# Exploring a minibinder interface on excinuclease ABC subunit C

The surface this binder covers consists of loops, flanked by short stretches of strand and helix, where hydrophobic side chains lie among charged ones. It belongs to bacterial excinuclease ABC subunit C, a DNA repair protein.

The target sequence, possibly a single domain: MATSEHFFYVLECIDGSYYAGYTNDLERRLRVHNEGKGAKYTRGRLPVRYVYREMYETKREAMQAEYQFKTLNRSQKEQYIRKERTE

The starting binder, a helical protein of 94 residues: SEESISPEYLKEQGKKVHEMAKAGKPASEVRKKLHSVYARFQLRALKAQGVSEKEAAELAQKNIDKKLKRAKKNGISEKEAVRRLVELLYEVLQ

Structure prediction before any mutation:
């Protein structure tokens, strides 16, 4: 049975900056970024790696989480990431 | 050349710098090799956008410098910061 997976994710770029996004396929999205085929922001800061990911029931919820994360300052982003670590 | 940025070449070079770090080679030697491999990685990733070999090398150095500066600010030694960069690059290249 095919399922609709909706992920909010955060990448850490090589320079230590964060990039937030949405995808339905985490493995493919990471590959797209590291092959230089993703967003302009990450293309100048490769390689990137996941530091946060969370699955939601709907695309809207995942994108709302992405939007909320993007409003945070650096300290708040680090707290968000640490609170939900997936080690 | 195209061979110098092929996936096979980069994978092999990533293994080589990884082995240098594990073998305890001097940090300056590891960092020099890291920059070389990383610049080629960036060139491969960005050549479709018209990034030149020189631009890729400059970008690679800029990004390494930012990472090392952040590491120093956080009390992480250069040796450890270089090791972490090597591990990240190795992971991505596999």
């Amino acid at each position: 049975m095919a399922t609709s997976e909706h992920f909010f994710y955060v990448l850490e770029c090589i320079d230590g900056s964060y990039y937030a996004g949405y995808t339905n396929d985490l493995e493919r999205r990471l590959r797209v970024h590291n092959e230089g085929k993703g967003a302009k922001y990450t293309r100048g800061r490769l390689p990137v790696r996941y530091v946060y990911r969370e699955m939601y029931e709907t695309k809207r919820e995942a994108m709302q989480a992405e939007y909320q994360f993007k409003t945070l300052n650096r300290s708040q982003k680090e707290q968000y990431i640490r609170k939900e670590r997936t080690e | 050349s195209e061979e110098s940025i092929s996936p096979e070449y980069l994978k092999e070079q990533g293994k080589k710098v990884h082995e240098m770090a594990k073998a305890g080679k001097p940090a300056s030697e590891v960092r020099k090799k890291l920059h070389s491999v990383y610049a080629r990685f960036q060139l491969r990733a960005l050549k479709a956008q018209g990034v030149s070999e020189k631009e890729a090398a400059e970008l690679a150095q800029k990004n390494i410098d930012k990472k090392l500066k952040r590491a120093k600010k956080n009390g992480i030694s250069e040796k450890e910061a270089v090791r972490r960069l090597v591990e990240l690059l190795y992971e991505v290249l596999q």

All structures and all shifts in binding described here come from computation, and none has been checked by experiment. Each variant is compared with the best design so far, called the template. Changes are always made in the binder.

## Valine 92 to leucine

Val92, on binder helix 4, rests against target Asn34 and Pro47. Does the larger leucine help?

Result: Computed binding goes down. Leucine reaches the same partners, while binder Leu59 loses touch with target Gly44. The added bulk may nudge the binder out of position.

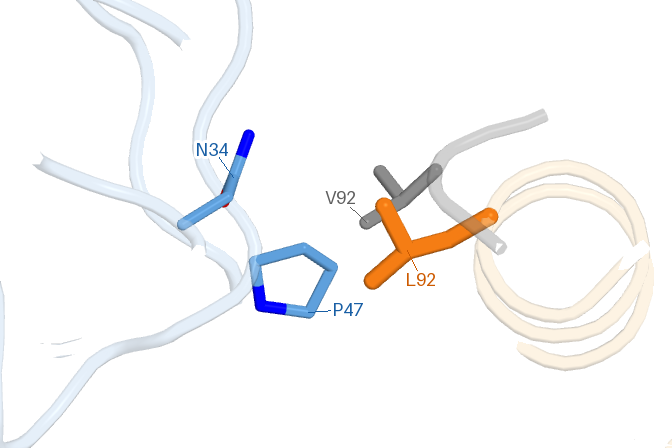
Valine 92 to leucine beside target Asn34 and Pro47, with the old side chain gray, the new one orange and target residues blue. These views use one predicted model apiece and draw its polar contacts as dashes; only those that persist from model to model count as bonds in the text.

## Alanine 45 to tryptophan

Ala45, on helix 2, only grazes target Asn34, Glu35, Gly36 and Leu46. What does a large ring do here?

Result: The modelled interaction gets weaker. Tryptophan lies against target Glu35, Gly36 and Leu46, and helix 3 gains contact with target Asp15, so the contacts do not explain the decline.

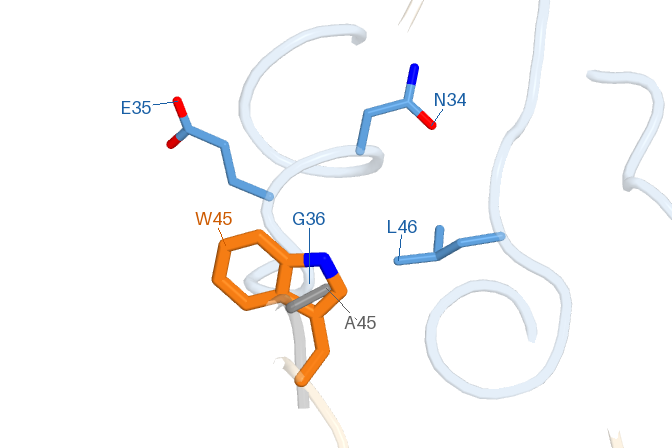
Alanine 45 to tryptophan, with target Asn34, Glu35, Gly36 and Leu46.

## Phenylalanine 41 to tryptophan

Phe41, on helix 2, covers target Leu46 and Pro47. How does a bigger aromatic fare on this hydrophobic patch?

Result: This variant is a poorer predicted binder. Its position on the target is too uncertain to describe, so crowding is only a guess.

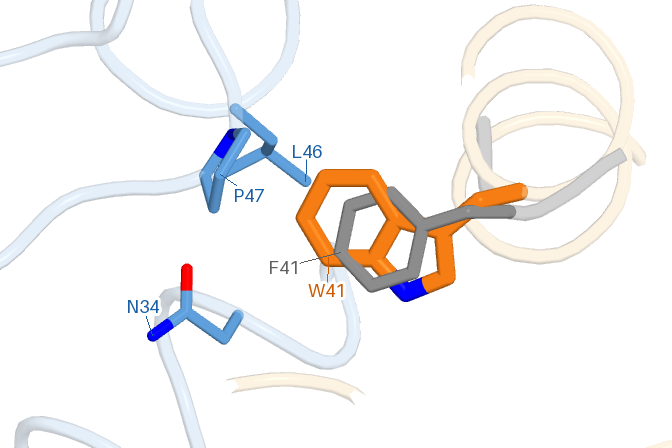
Phenylalanine 41 to tryptophan, with target Asn34, Leu46 and Pro47.

## Leucine 59 to histidine, lysine 66 to arginine

On helix 3, Leu59 touches target Gly44, and Lys66 forms a salt bridge with target Asp15. What if the first turns polar while the second stays positive?

Result: The pair is predicted to diminish binding. The complex cannot be modelled reliably, and neither change can be singled out.

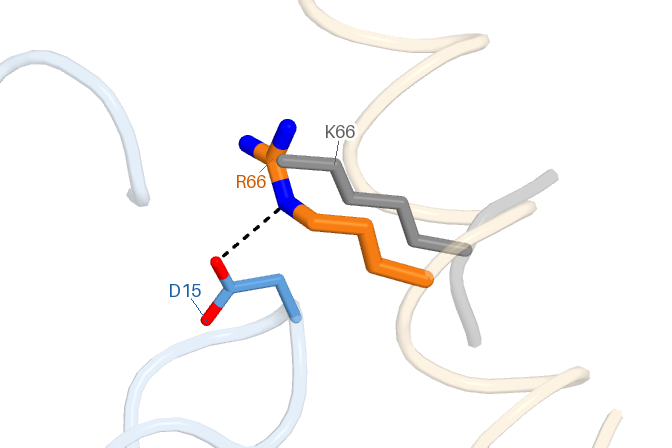
Lysine 66 to arginine, with target Asp15.

## Lysine 67 to arginine, asparagine 74 to aspartate

Also on helix 3, Lys67 brushes target Glu12 and Ile14, while Asn74 has no lasting partner. Do arginine and aspartate suit these spots?

Result: Computed binding goes up, and this variant becomes the template. Arg67 forms a salt bridge with target Glu12 and hydrogen bonds to the backbone of Cys13 and Ile14, despite the target's positive Arg49 nearby. Asp74 sits near a like charge, target Glu78. Arginine's broad, hydrogen-donating tip seems the likelier contributor, though the changes are not tested separately.

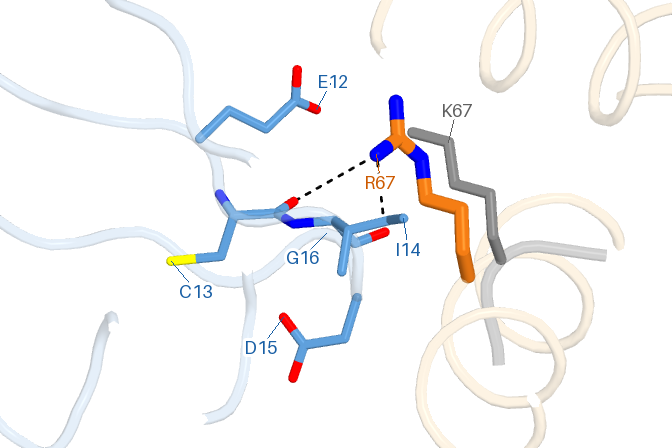
Lysine 67 to arginine, with target Glu12 through Gly16.

## Leucine 85 to methionine, leucine 89 to phenylalanine

On helix 4, Leu85 meets target Ile14, and Leu89 makes no consistent contact. Do different hydrophobic shapes matter?

Result: The modelled interaction gets stronger, and both changes are kept. Met85 stays on target Ile14, and Phe89 reaches target Pro47. Binder Asp74 also pairs with target Arg74, although contacts around helix 2 are lost. Together, the changes may bury the hydrophobic patch more fully.

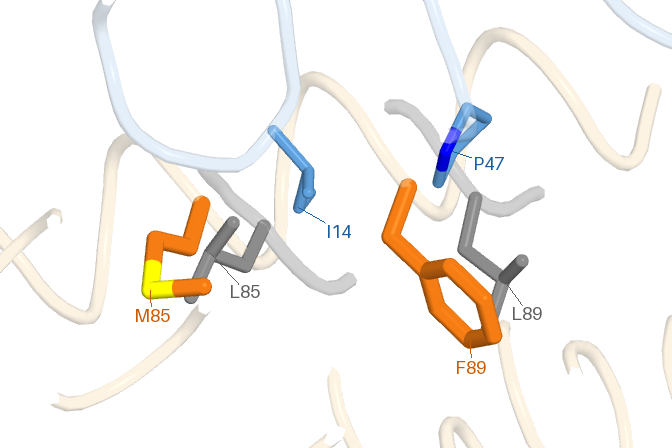
Leucine 85 to methionine and leucine 89 to phenylalanine, with target Ile14 and Pro47.

## Lysine 66 to leucine, arginine 70 to leucine

Lys66 touches target Asp15 near the positive Arg45. Arg70, also on helix 3, hydrogen bonds to the Asp15 backbone and lies along target Gly16, Ser17 and Arg74. What happens when both lose their charge?

Result: Predicted binding falls. Leu66 still meets target Asp15, and Leu70 meets target Gly16 and Arg74, but the hydrogen bond is gone. Leucines may be a poor match for this polar edge.

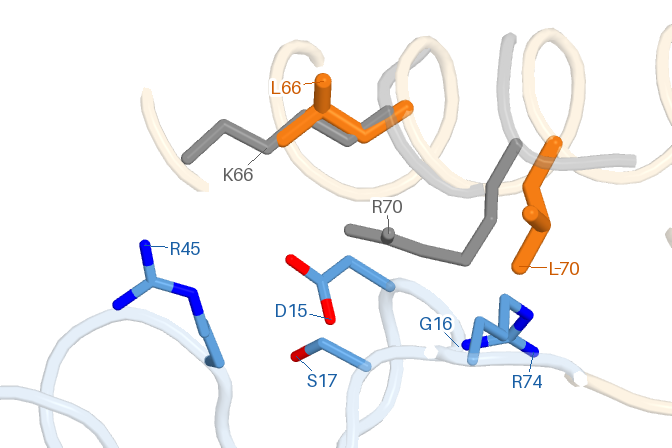
Lysine 66 and arginine 70 to leucine, with target Asp15, Gly16, Ser17, Arg45 and Arg74.

## Arginine 70 to serine, leucine 88 to glutamate

Arg70 reaches the target's Asp15 loop, while Leu88, on helix 4, nestles among target Glu12, Ile14, Pro47 and Arg49. How do a small polar residue and an acid compare?

Result: Computed binding drops sharply. Ser70 falls out of contact. Glu88 forms a salt bridge with target Arg49, but leaves Ile14 and Pro47 and sits near the negative Glu12. Binder Arg67 and Asp74 lose their salt bridges, so the new charge pair probably cannot repay what is lost.

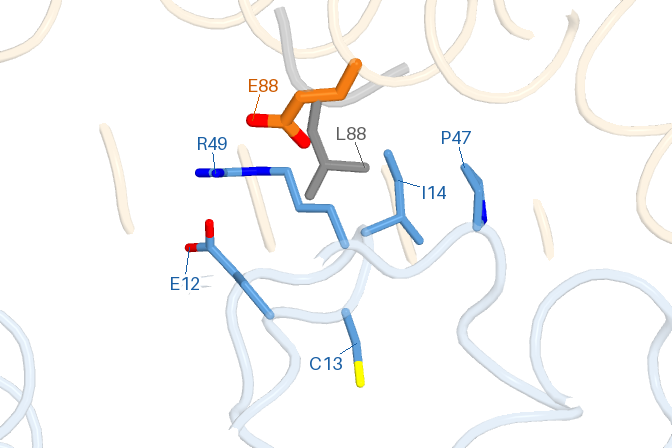
Leucine 88 to glutamate, with target Glu12, Cys13, Ile14, Pro47 and Arg49.

## Methionine 85 to tyrosine, leucine 88 to methionine

Met85 and Leu88 share target Ile14, and Leu88 also meets target Glu12, Pro47 and Arg49. Do a ring and a flexible chain fit here?

Result: This is a far poorer predicted binder. Both new residues touch target Ile14, but Met88 trades target Glu12 and Pro47 for Val48, and binder Asp74 loses its salt bridge. Tyrosine's bulk, the loss of leucine's branched shape, or both may be responsible.

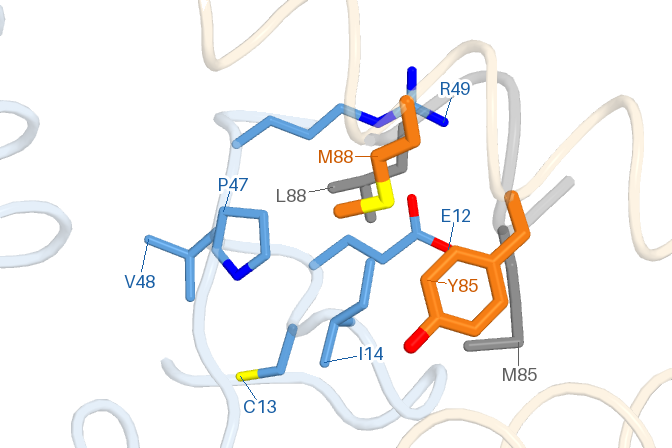
Methionine 85 to tyrosine and leucine 88 to methionine, with target Glu12 through Ile14 and Pro47 through Arg49.

## Arginine 70 to glycine

Arg70 contacts target Asp15, Gly16, Ser17 and Arg74. What follows from removing its side chain altogether?

Result: Computed binding stays about level, and the template is retained. Gly70 has no regular partner and binder Asp74 loses its salt bridge, while binder Leu59 regains target Gly44. Less repulsion from target Arg74 may offset the losses. This suggests, without proving it, that Leu66 and Glu88 drove the declines in their respective pairs.

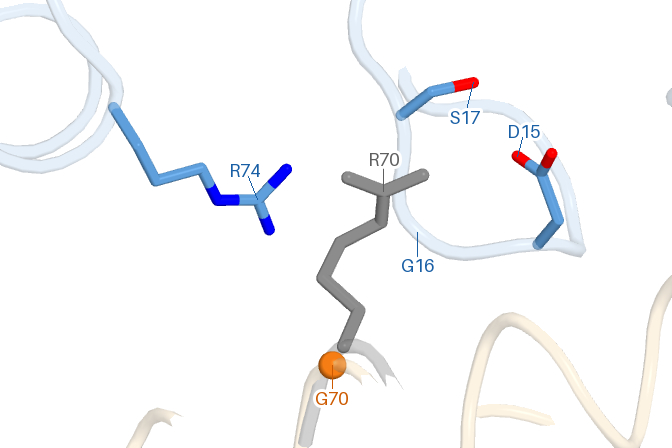
Arginine 70 to glycine, with target Asp15, Gly16, Ser17 and Arg74.

## Tyrosine 38 to isoleucine

Tyr38, on helix 2, lies against target Ile14, Leu46 and Pro47 and hydrogen bonds to that leucine's backbone. How does a smaller, branched residue do?

Result: The change is predicted to boost binding and joins the template. Ile38 touches only target Ile14, but binder Phe41 gains target Asn34, and binder Gln42 settles against target Leu46 and bonds to its backbone. Removing the ring seems to let its neighbors sit better.

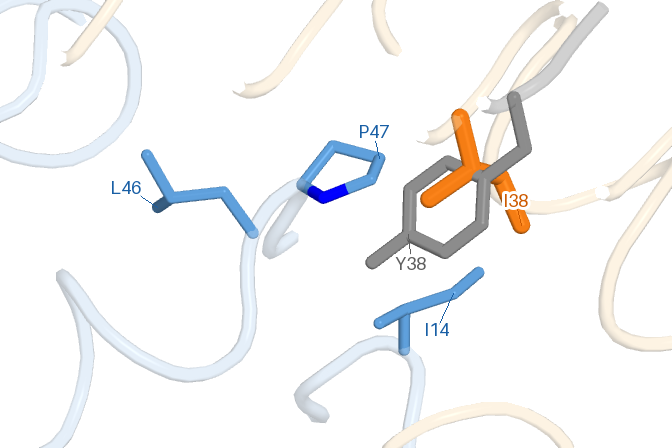
Tyrosine 38 to isoleucine, with target Ile14, Leu46 and Pro47.

## Glutamine 42 to methionine, lysine 66 to phenylalanine

Gln42, on helix 2, bonds to the backbone of target Leu46, while Lys66 now merely lies near target Arg45. What do hydrophobic replacements bring?

Result: The modelled interaction is about as strong as before, and neither change is kept. Met42 meets target Gly44 and Leu46, and Phe66 meets target Asp15. This packing may balance the loss of the hydrogen bond and of binder Asp74's salt bridge.

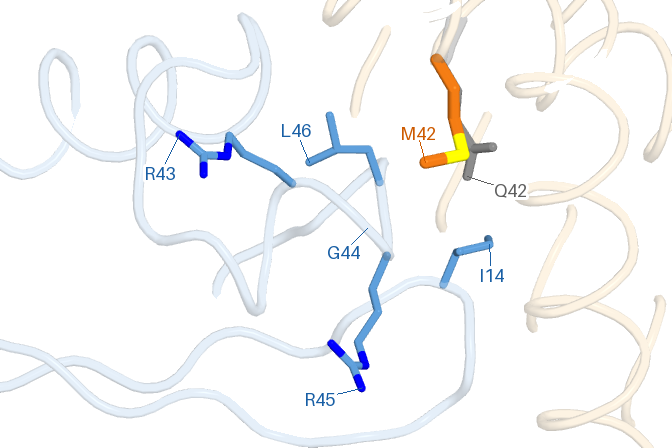
Glutamine 42 to methionine, with target Ile14 and Arg43 through Leu46.

## Phenylalanine 41 to arginine, leucine 88 to methionine

Phe41 covers target Asn34, Leu46 and Pro47, and Leu88 spans the patch from target Ile14 to Pro47. Do longer, flexible chains serve here?

Result: Computed binding declines. Arg41 bonds to the backbone of target Asn34 but leaves Leu46, while Met88 stays on target Ile14 and the adjoining strands. Neither touches target Pro47, a plausible reason for the setback.

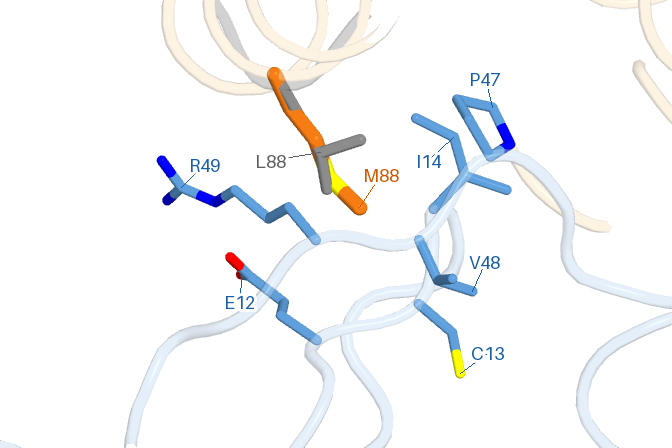
Leucine 88 to methionine, with target Glu12 through Ile14 and Pro47 through Arg49.

## Asparagine 63 to tyrosine, glutamate 91 to arginine

Asn63, on helix 3, touches target Ile14 and Asp15 and bonds to the Gly44 backbone. Glu91, on helix 4, forms a salt bridge with target Arg49. What comes of adding a ring and reversing a charge?

Result: The modelled interaction gets much weaker. Tyr63 extends to target Arg45 but lacks the hydrogen bond, and Arg91 finds no partner, perhaps repelled by target Arg49. Either lost polar link could matter.

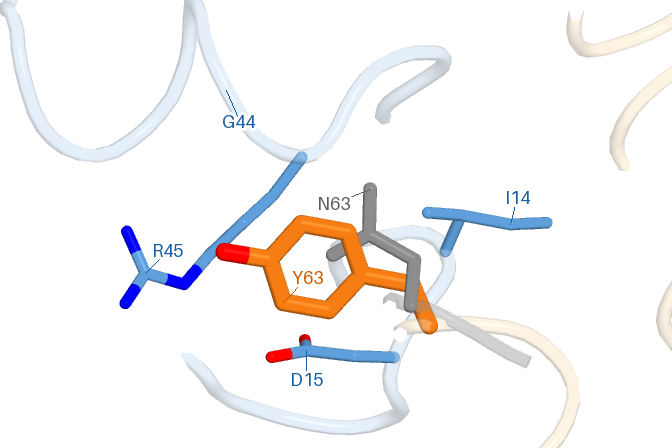
Asparagine 63 to tyrosine, with target Ile14, Asp15, Gly44 and Arg45.

## Arginine 70 to lysine, methionine 85 to tyrosine

Arg70 runs along the target's Asp15 loop, and Met85 rests on target Ile14. How does tyrosine fare when paired with lysine?

Result: The changes are predicted to diminish binding greatly. Lys70 leaves the loop but remains near the positive target Arg74. Tyr85 bonds to the backbone of target Ile14, while binder Arg67 loses that bond and binder Leu88 loses target Ile14 and Val48. Since an earlier template tolerates glycine at 70, crowding by tyrosine is the likelier cause.

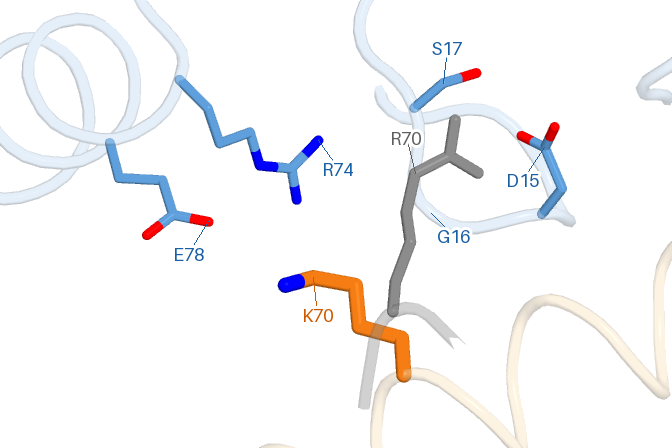
Arginine 70 to lysine, with target Asp15, Gly16, Ser17, Arg74 and Glu78.

## Glutamine 42 to valine, glutamine 49 to aspartate

Gln42 engages target Leu46. Gln49, in a binder loop, hydrogen bonds to target Arg43 and the Gly36 backbone. Do shorter side chains make a difference?

Result: Predicted binding is essentially unchanged, so the template stands. Val42 hardly reaches target Leu46, but Asp49 forms a salt bridge with target Arg43, which may compensate.

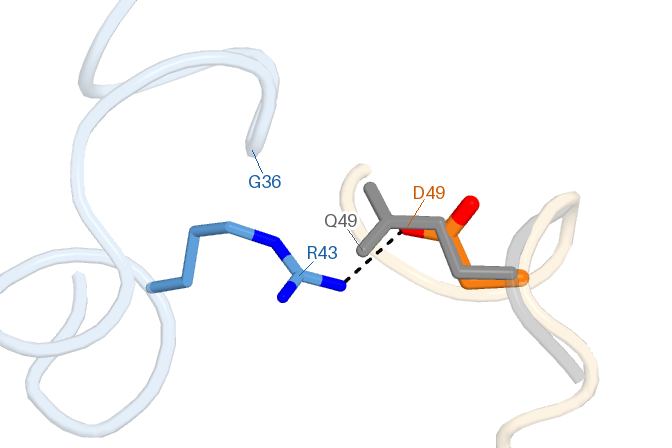
Glutamine 49 to aspartate, with target Gly36 and Arg43.

## The best design

The best design combines tyrosine 38 to isoleucine, lysine 67 to arginine, asparagine 74 to aspartate, leucine 85 to methionine and leucine 89 to phenylalanine. It is a far better predicted binder than the start, and its interface is modelled with confidence.

Its sequence: SEESISPEYLKEQGKKVHEMAKAGKPASEVRKKLHSVIARFQLRALKAQGVSEKEAAELAQKNIDKRLKRAKKDGISEKEAVRRMVELFYEVLQ

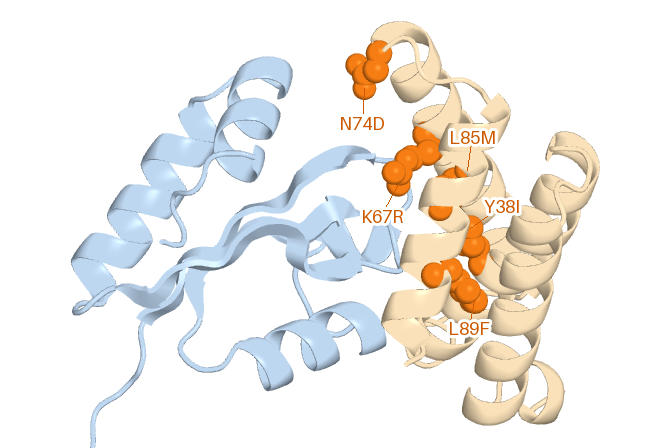
The final complex, with the target pale blue, the binder pale orange and side chains that differ from the start as orange spheres.

## What this target wants

The predictions favor well-fitted hydrophobic side chains over target Ile14, Leu46 and Pro47. Binder Ile38 and Met85 meet the isoleucine, Phe41 and Phe89 cover the proline, and Leu88 spans both.

Around that core, they favor matched polar groups: binder Arg67 with target Glu12 and the nearby backbone, Asn63 with the backbone of target Gly44, Glu91 with target Arg49, and Asp74 with target Arg74. The evidence for these, as for positions 85, 88 and 89, comes from paired changes. Binder positions 42, 49 and 70 appear more forgiving, while 66 gives mixed results.

The predictions argue against tryptophan at binder positions 41 or 45 and leucine at 92. Every variant with tyrosine at 85 or a replacement for Leu88 also lowers computed binding. A larger side chain can touch more of the target and still make a poorer predicted binder, so judge each change by what happens to its neighbors too.